# Nanobody variants against a CBM6 domain-containing protein

Target, a CBM6 domain-containing protein from Streptosporangiales: MGAVPVVGEATAAPEGYVFAYQGSPTWVLVTMTAARRPDAYEVDLTTRDGRKVKLGNMTVQDGRGTWGATIPVAVHDILVLRFHTPGRDLLARFS

Starting nanobody, numbered sequentially along the chain: QVQLQESGGGLVQAGGSLRLSCAASGNSFGIDVMGWYRQAPGKEREFVAAIIINGITPYADSVKGRFTISRDNAKNTVYLQMNSLKPEDTAVYYCASLLGLYWGQGTQVTVSS

Modelled complex:
Amino acid sequence: MGAVPVVGEATAAPEGYVFAYQGSPTWVLVTMTAARRPDAYEVDLTTRDGRKVKLGNMTVQDGRGTWGATIPVAVHDILVLRFHTPGRDLLARFS
Amino acid sequence: QVQLQESGGGLVQAGGSLRLSCAASGNSFGIDVMGWYRQAPGKEREFVAAIIINGITPYADSVKGRFTISRDNAKNTVYLQMNSLKPEDTAVYYCASLLGLYWGQGTQVTVSS
Repeated sequence: MGAVPVVGEATAAPEGYVFAYQGSPTWVLVTMTAARRPDAYEVDLTTRDGRKVKLGNMTVQDGRGTWGATIPVAVHDILVLRFHTPGRDLLARFS
Repeated sequence: QVQLQESGGGLVQAGGSLRLSCAASGNSFGIDVMGWYRQAPGKEREFVAAIIINGITPYADSVKGRFTISRDNAKNTVYLQMNSLKPEDTAVYYCASLLGLYWGQGTQVTVSS
């Protein structure tokens, strides 16, 4: 599975990557390499059938950070990860 | 390039314990995320546990509560403490650097009844 870019929703600018690892459970790894402020995120996942799953809170330092979570779906069921902050969202679209 | 060396495998009776070690050497961003996978005969390799440098530790459901992953950052070494072992834990256990997709050679764990 290749890396999925994390981009600002409004800017489309790349700020990091998501890697997904198929298993029981499946899990994801987020690596932020050029994140802009703010540095705290609520992370959720939307499945292809429309379910939203909260994954937890991520923080970065100086625009960089590594974070992970287990997820209750297969990799191919992931539609999008969304990273919520006050004022802007980031997203990683799986396709 | 990352090199990974597993140790600590062996034969143990059901209910017993083993501790696996994985020493990482070389330069790499990939040591931020280390993990363990296993492969039993006739099965696909499956995820066991990972440790992320921020302390997040995903586990496979089949090992939760019995296995604990940890790391010693000074030694670039990751450990897998395996307690309450069952015959279905029998497999070759592989250490992995998950960002760089590097694998060790594997260490055999055999759990007898």

All structures and binding outcomes here are computational predictions, and none comes from an assay.

## CDR2 and the target strands

The first variant combines the nanobody swaps I52→T, P58→G and Y59→A, and its predicted affinity is lower than that of the starting design, which remains the reference. In that design, I52 rests on target L29 and T66, P58 meets target W27, and Y59 grazes target P25. The variant cannot be placed reliably, perhaps because all three swaps remove nonpolar surface.

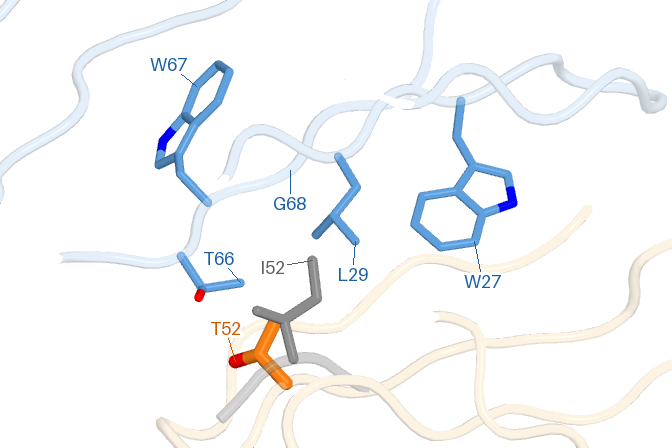
I52→T overlaid on the reference pose, with the old side chain gray, the new one orange, and target residues including L29 and T66 blue. Only one of the repeated predictions is pictured each time, with dashes for its possible hydrogen bonds; the text goes by what most predictions agree on, which may be fewer bonds.

A50→S alone is predicted to be damaging. The alanine's methyl group lies against target W27, and the serine variant has no dependable pose. A hydroxyl probably costs too much to bury against this ring.

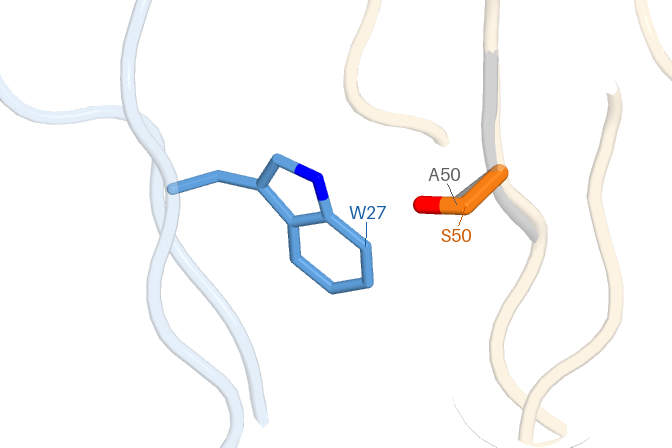
A50→S on the reference pose, beside target W27.

Pairing N54→L with L99→Y is computed to be unfavorable. Binder N54 hydrogen-bonds to the backbone of target T66, while L99 in CDR3 contacts target F19 and L29. No clear pose emerges, but a leucine side chain cannot make that bond, and tyrosine may be too bulky for the nonpolar patch.

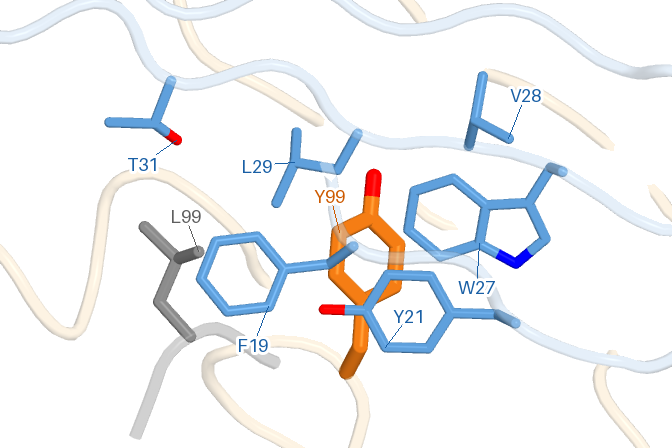
L99→Y on the reference pose, near target F19, Y21 and L29.

With M34→L and I56→W, predicted affinity is much higher, and this variant becomes the reference. Where I56 reaches only target G68, tryptophan spreads across target W27, G68 and A69. Glycine leaves the strand's backbone exposed, which plausibly suits a broad, flat ring. Position 34 has no steady target contact either way, though its contribution is not isolated.

Elsewhere, binder F47 gains packing and a backbone hydrogen bond with target Y21. Binder L98 loses its bond to that tyrosine, and A50 and P58 lose contact with target W27.

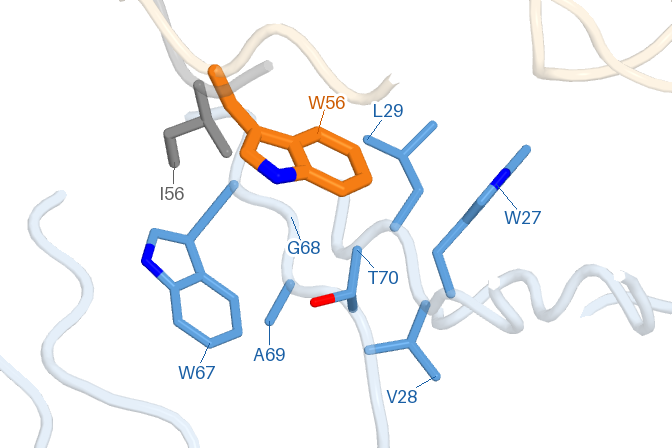
I56→W with target W27, G68, A69 and T70.

Y59→F together with L99→F is predicted to destabilize the complex greatly. Binder F99 adds target W27 to the leucine's contacts, and position 59 brushes target Y21 instead of P25. However, the pose shifts: despite some new contacts, binder F47 and N54 lose their hydrogen bonds, and W56 leaves target A69. The larger ring at 99 may push the nanobody out of register.

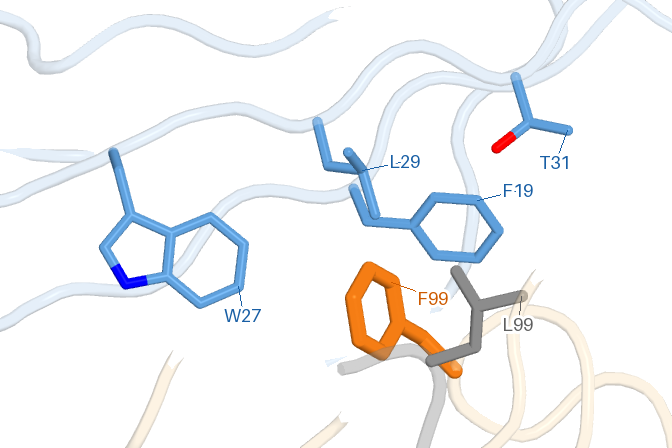
L99→F among target F19, W27, L29 and T31.

The single swap P58→V is computed to be highly favorable and is carried forward. The proline has no steady contact in the reference, whereas valine sits against target W27. Binder A50 returns to that ring and L98 gains packing with target Y21, which F47 releases. Valine's branched side chain, or its freer backbone, may help CDR2 settle around the target tryptophan.

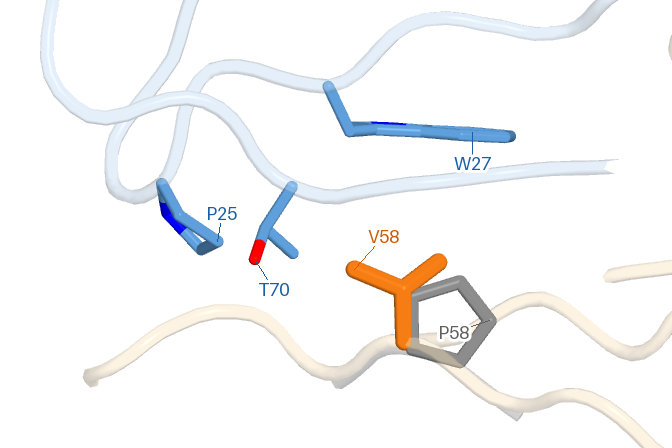
P58→V with target P25, W27 and T70.

## The three loops around target Y21, W27 and T66

Combining V33→S, I52→D and L98→K gives far lower predicted affinity. In the reference, V33 touches target L29, I52 touches target L29, T66 and W67, and L98 lies on target Y21 and W27. The variant has no trustworthy pose, and the likely cause is polar and charged groups facing a largely hydrophobic surface.

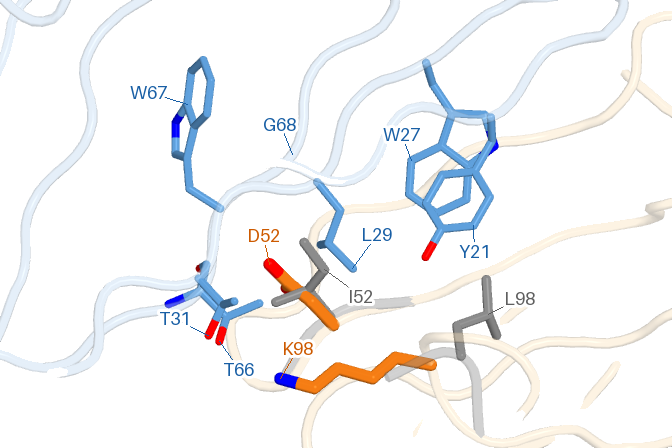
L98→K and I52→D on the reference pose, near target Y21, W27, L29 and T66.

The set D32→E, I52→V and L98→I is predicted to be advantageous, making it the new reference. Position 32 keeps its hydrogen bond to target T66. Of their predecessors' contacts, V52 retains only target T66 and I98 only target Y21. Each swap preserves chemical character, but the reduced contacts do not explain the gain.

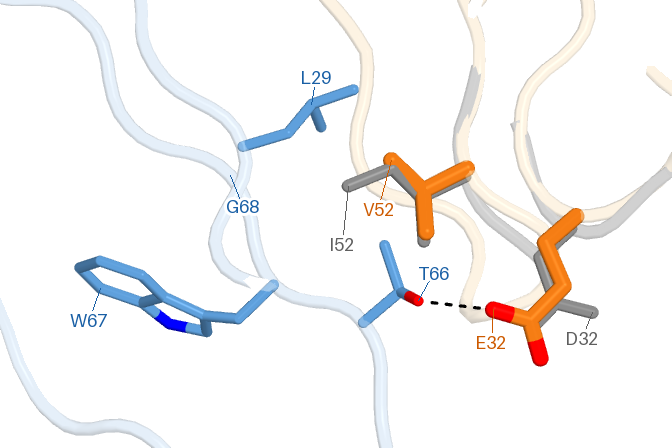
I52→V and D32→E with target L29, T66 and W67.

L101→I is predicted to be tolerated, with no real change, so the reference keeps leucine. Neither side chain makes steady contact with the target from this CDR3 position.

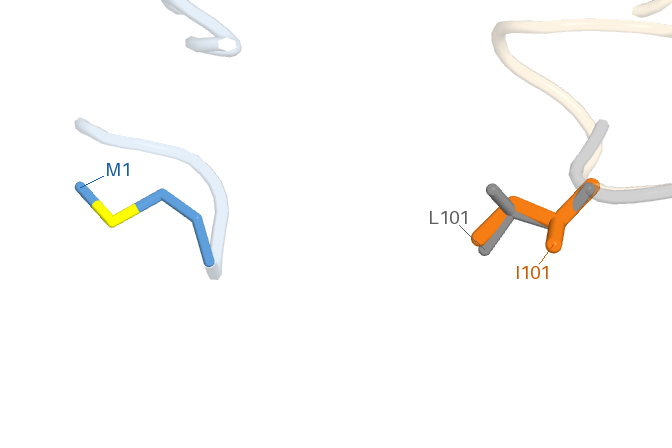
L101→I with target M1.

W56→I and V58→P, which restore two starting residues, are computed to be strongly unfavorable. Proline still touches target W27, but isoleucine covers only target G68 and A69, giving up W27 and T70. That smaller footprint is a plausible cause, although the earlier single swap at 58 suggests that proline also contributes.

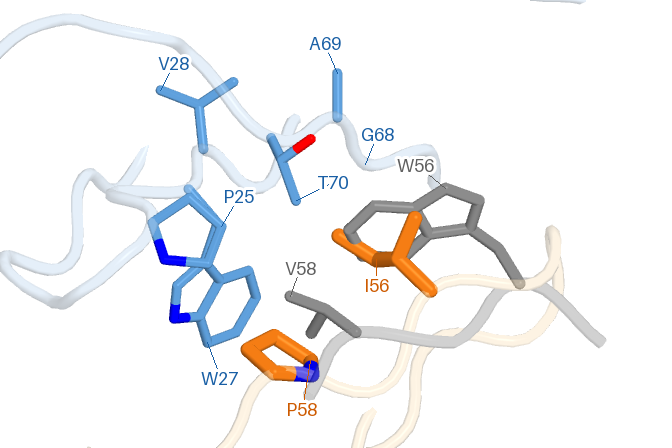
W56→I and V58→P with target W27, G68, A69 and T70.

E32→D leaves predicted affinity about the same, and the reference stands. Both acids hydrogen-bond to target T66, with aspartate also packing against it, while binder F29 trades target T31 for F19. The earlier gain from three swaps therefore probably owes more to I52→V, L98→I or both.

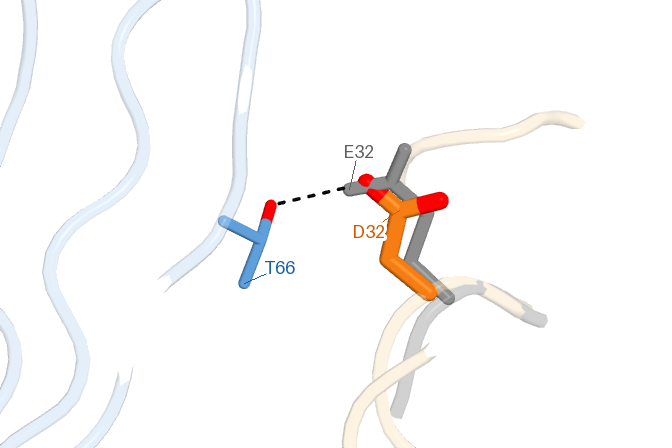
E32→D beside target T66.

A variant carrying V33→P and V58→D is predicted to be severely damaging. The two valines cover target L29 and W27, respectively, and their replacements leave the pose unresolved. Aspartate would bring a charge against the aromatic ring, and proline may distort CDR1.

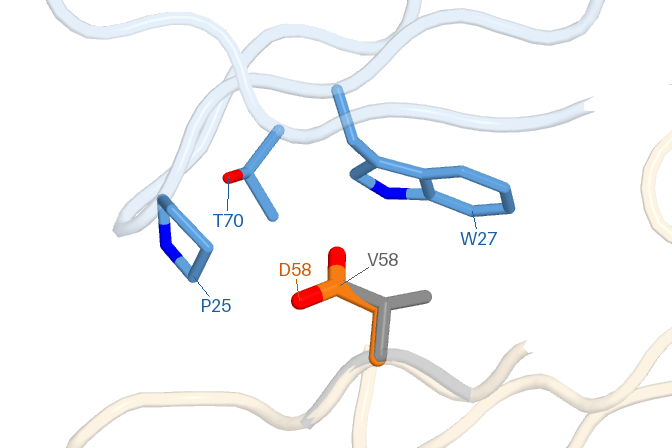
V58→D on the reference pose, near target P25, W27 and T70.

## The strand face from target F19 to T70

Predicted affinity falls sharply with F29→S, W56→H and L99→W. The reference sets F29 against target T31, W56 across target W27 and G68 to T70, and L99 on target F19 and L29. With no reliable pose for the variant, the explanation is tentative: two positions lose aromatic surface, while the third may become crowded.

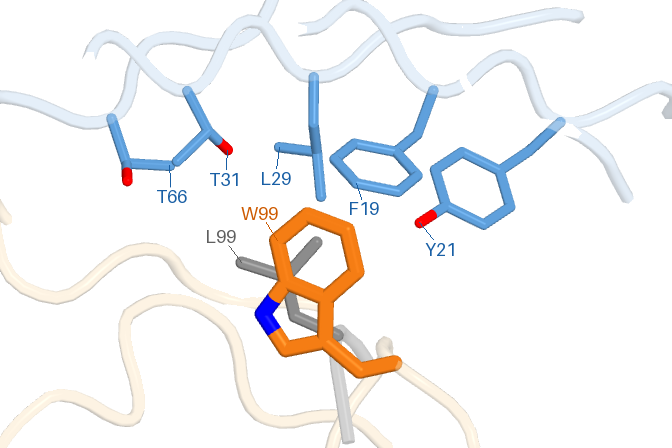
L99→W on the reference pose, near target F19, Y21 and L29.

V52→T, W56→L and V58→P together are predicted to destabilize the complex markedly. They alter the contact with target T66 and two of those with target W27, and the resulting pose is uncertain. The outcome agrees with the earlier joint replacement of W56 and V58, though threonine's hydroxyl may add its own cost.

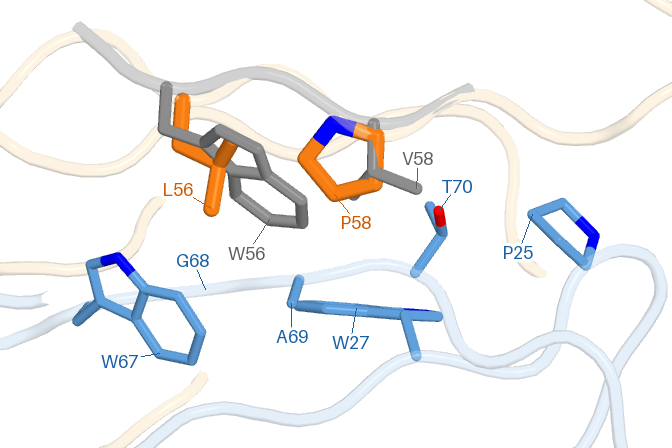
W56→L and V58→P on the reference pose, near target W27, G68 and T70.

The combination E32→H, A50→Y and L99→Q is computed to be very unfavorable. In the reference, E32 bonds to target T66, A50 fits against target W27, and L99 covers target F19 and L29. No convincing placement is found. Tyrosine may overfill the space at 50, and glutamine is probably a poor match for leucine's nonpolar partners.

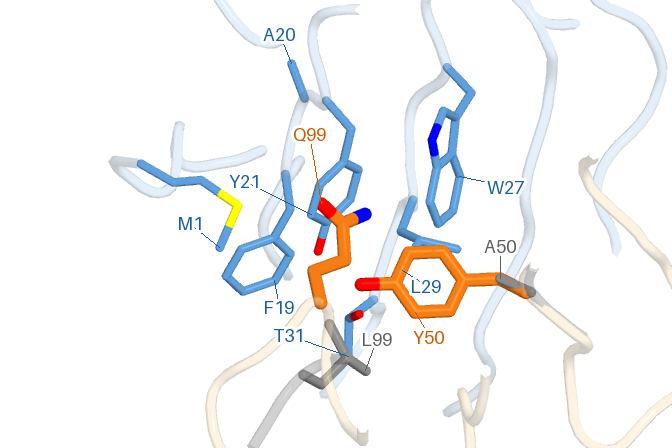
L99→Q and A50→Y on the reference pose, near target F19, W27 and L29.

## The target loop at S24 and P25 and nearby strands

Y59→R is predicted to be neutral and is not carried forward. Tyrosine and arginine both only skim target S24 and P25, so the new charge can probably stay in water.

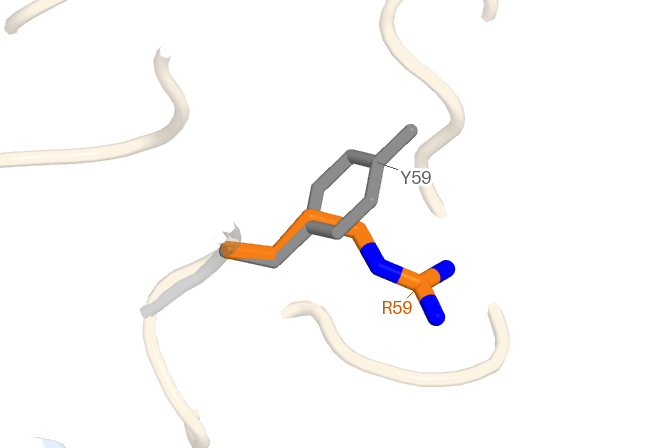
Y59→R, with no target residue close enough to be drawn.

For E32→Q, Y59→W and I98→L, predicted affinity is lower. Binder Q32 keeps the hydrogen bond to target T66, and W59 stays at the fringe of target S24 and P25. Binder L98 retains target Y21, adds a backbone hydrogen bond to it and reaches target W27. These contacts do not account for the decline.

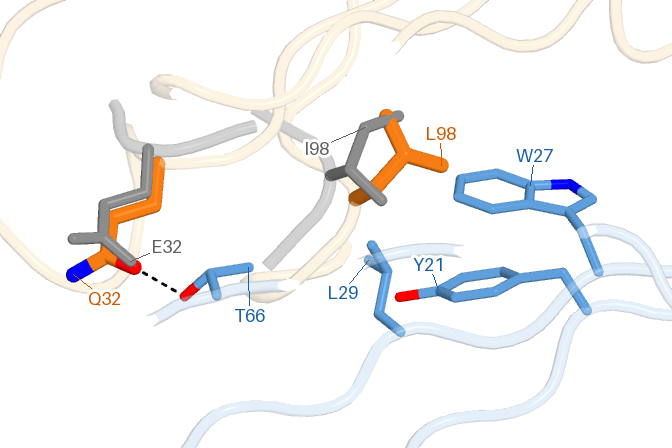
I98→L and E32→Q with target Y21, W27, L29 and T66.

W56→Y on its own is predicted to be highly damaging. Tyrosine keeps only target G68, losing W27, A69 and T70, and binder F29 also parts from target T31. Aromatic character alone seems insufficient here, and the breadth of tryptophan's fused rings probably matters.

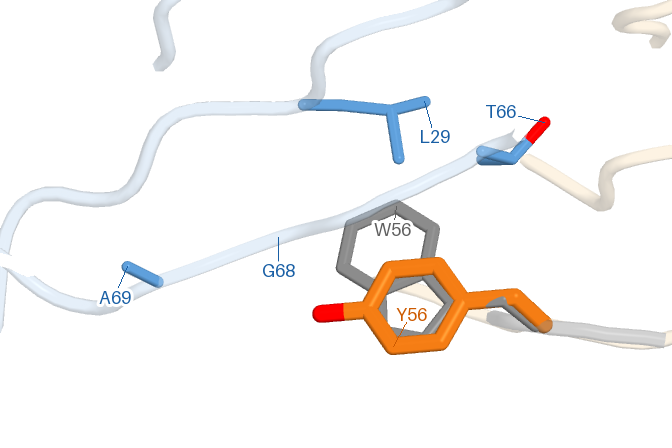
W56→Y, with the old binder laid onto the new pose, near target T66, G68 and A69.

## What the target wants from a binder

The best design carries D32→E, M34→L, I52→V, I56→W, P58→V and L98→I. Its predicted affinity is much higher than the starting design's, and its interface is modelled with confidence.

Final sequence: QVQLQESGGGLVQAGGSLRLSCAASGNSFGIEVLGWYRQAPGKEREFVAAIVINGWTVYADSVKGRFTISRDNAKNTVYLQMNSLKPEDTAVYYCASILGLYWGQGTQVTVSS

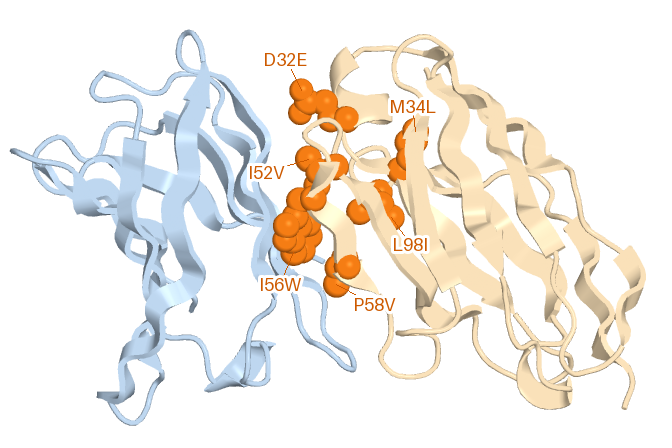
The final complex, with the target pale blue, the binder pale orange and the side chains that differ from the start as orange spheres.

The predictions favor a close nonpolar fit around target W27 and the neighboring strands. The clearest preferences in the binder are tryptophan at 56, spanning target W27 and G68 to T70, and valine at 58 and alanine at 50, which join binder F47 against target W27.

Around this core, they favor modest aliphatic side chains: V33 on target L29, V52 on target T66, I98 on target Y21, and L99 on target F19 and L29. The evidence for these comes only from combined swaps. The modelled hydrogen bonds run from binder N54 and either acid at 32 to target T66, and from the backbone of binder D61 to target S24. At the periphery, R59 and I101 are predicted to be tolerated in the binder.

The predictions argue against shrinking binder residue 56, restoring proline at 58, or putting polar or charged groups on the hydrophobic face. Every variant with an aromatic residue at 99 also has lower predicted affinity, though each carries other swaps. Extra contacts alone do not guarantee a better prediction.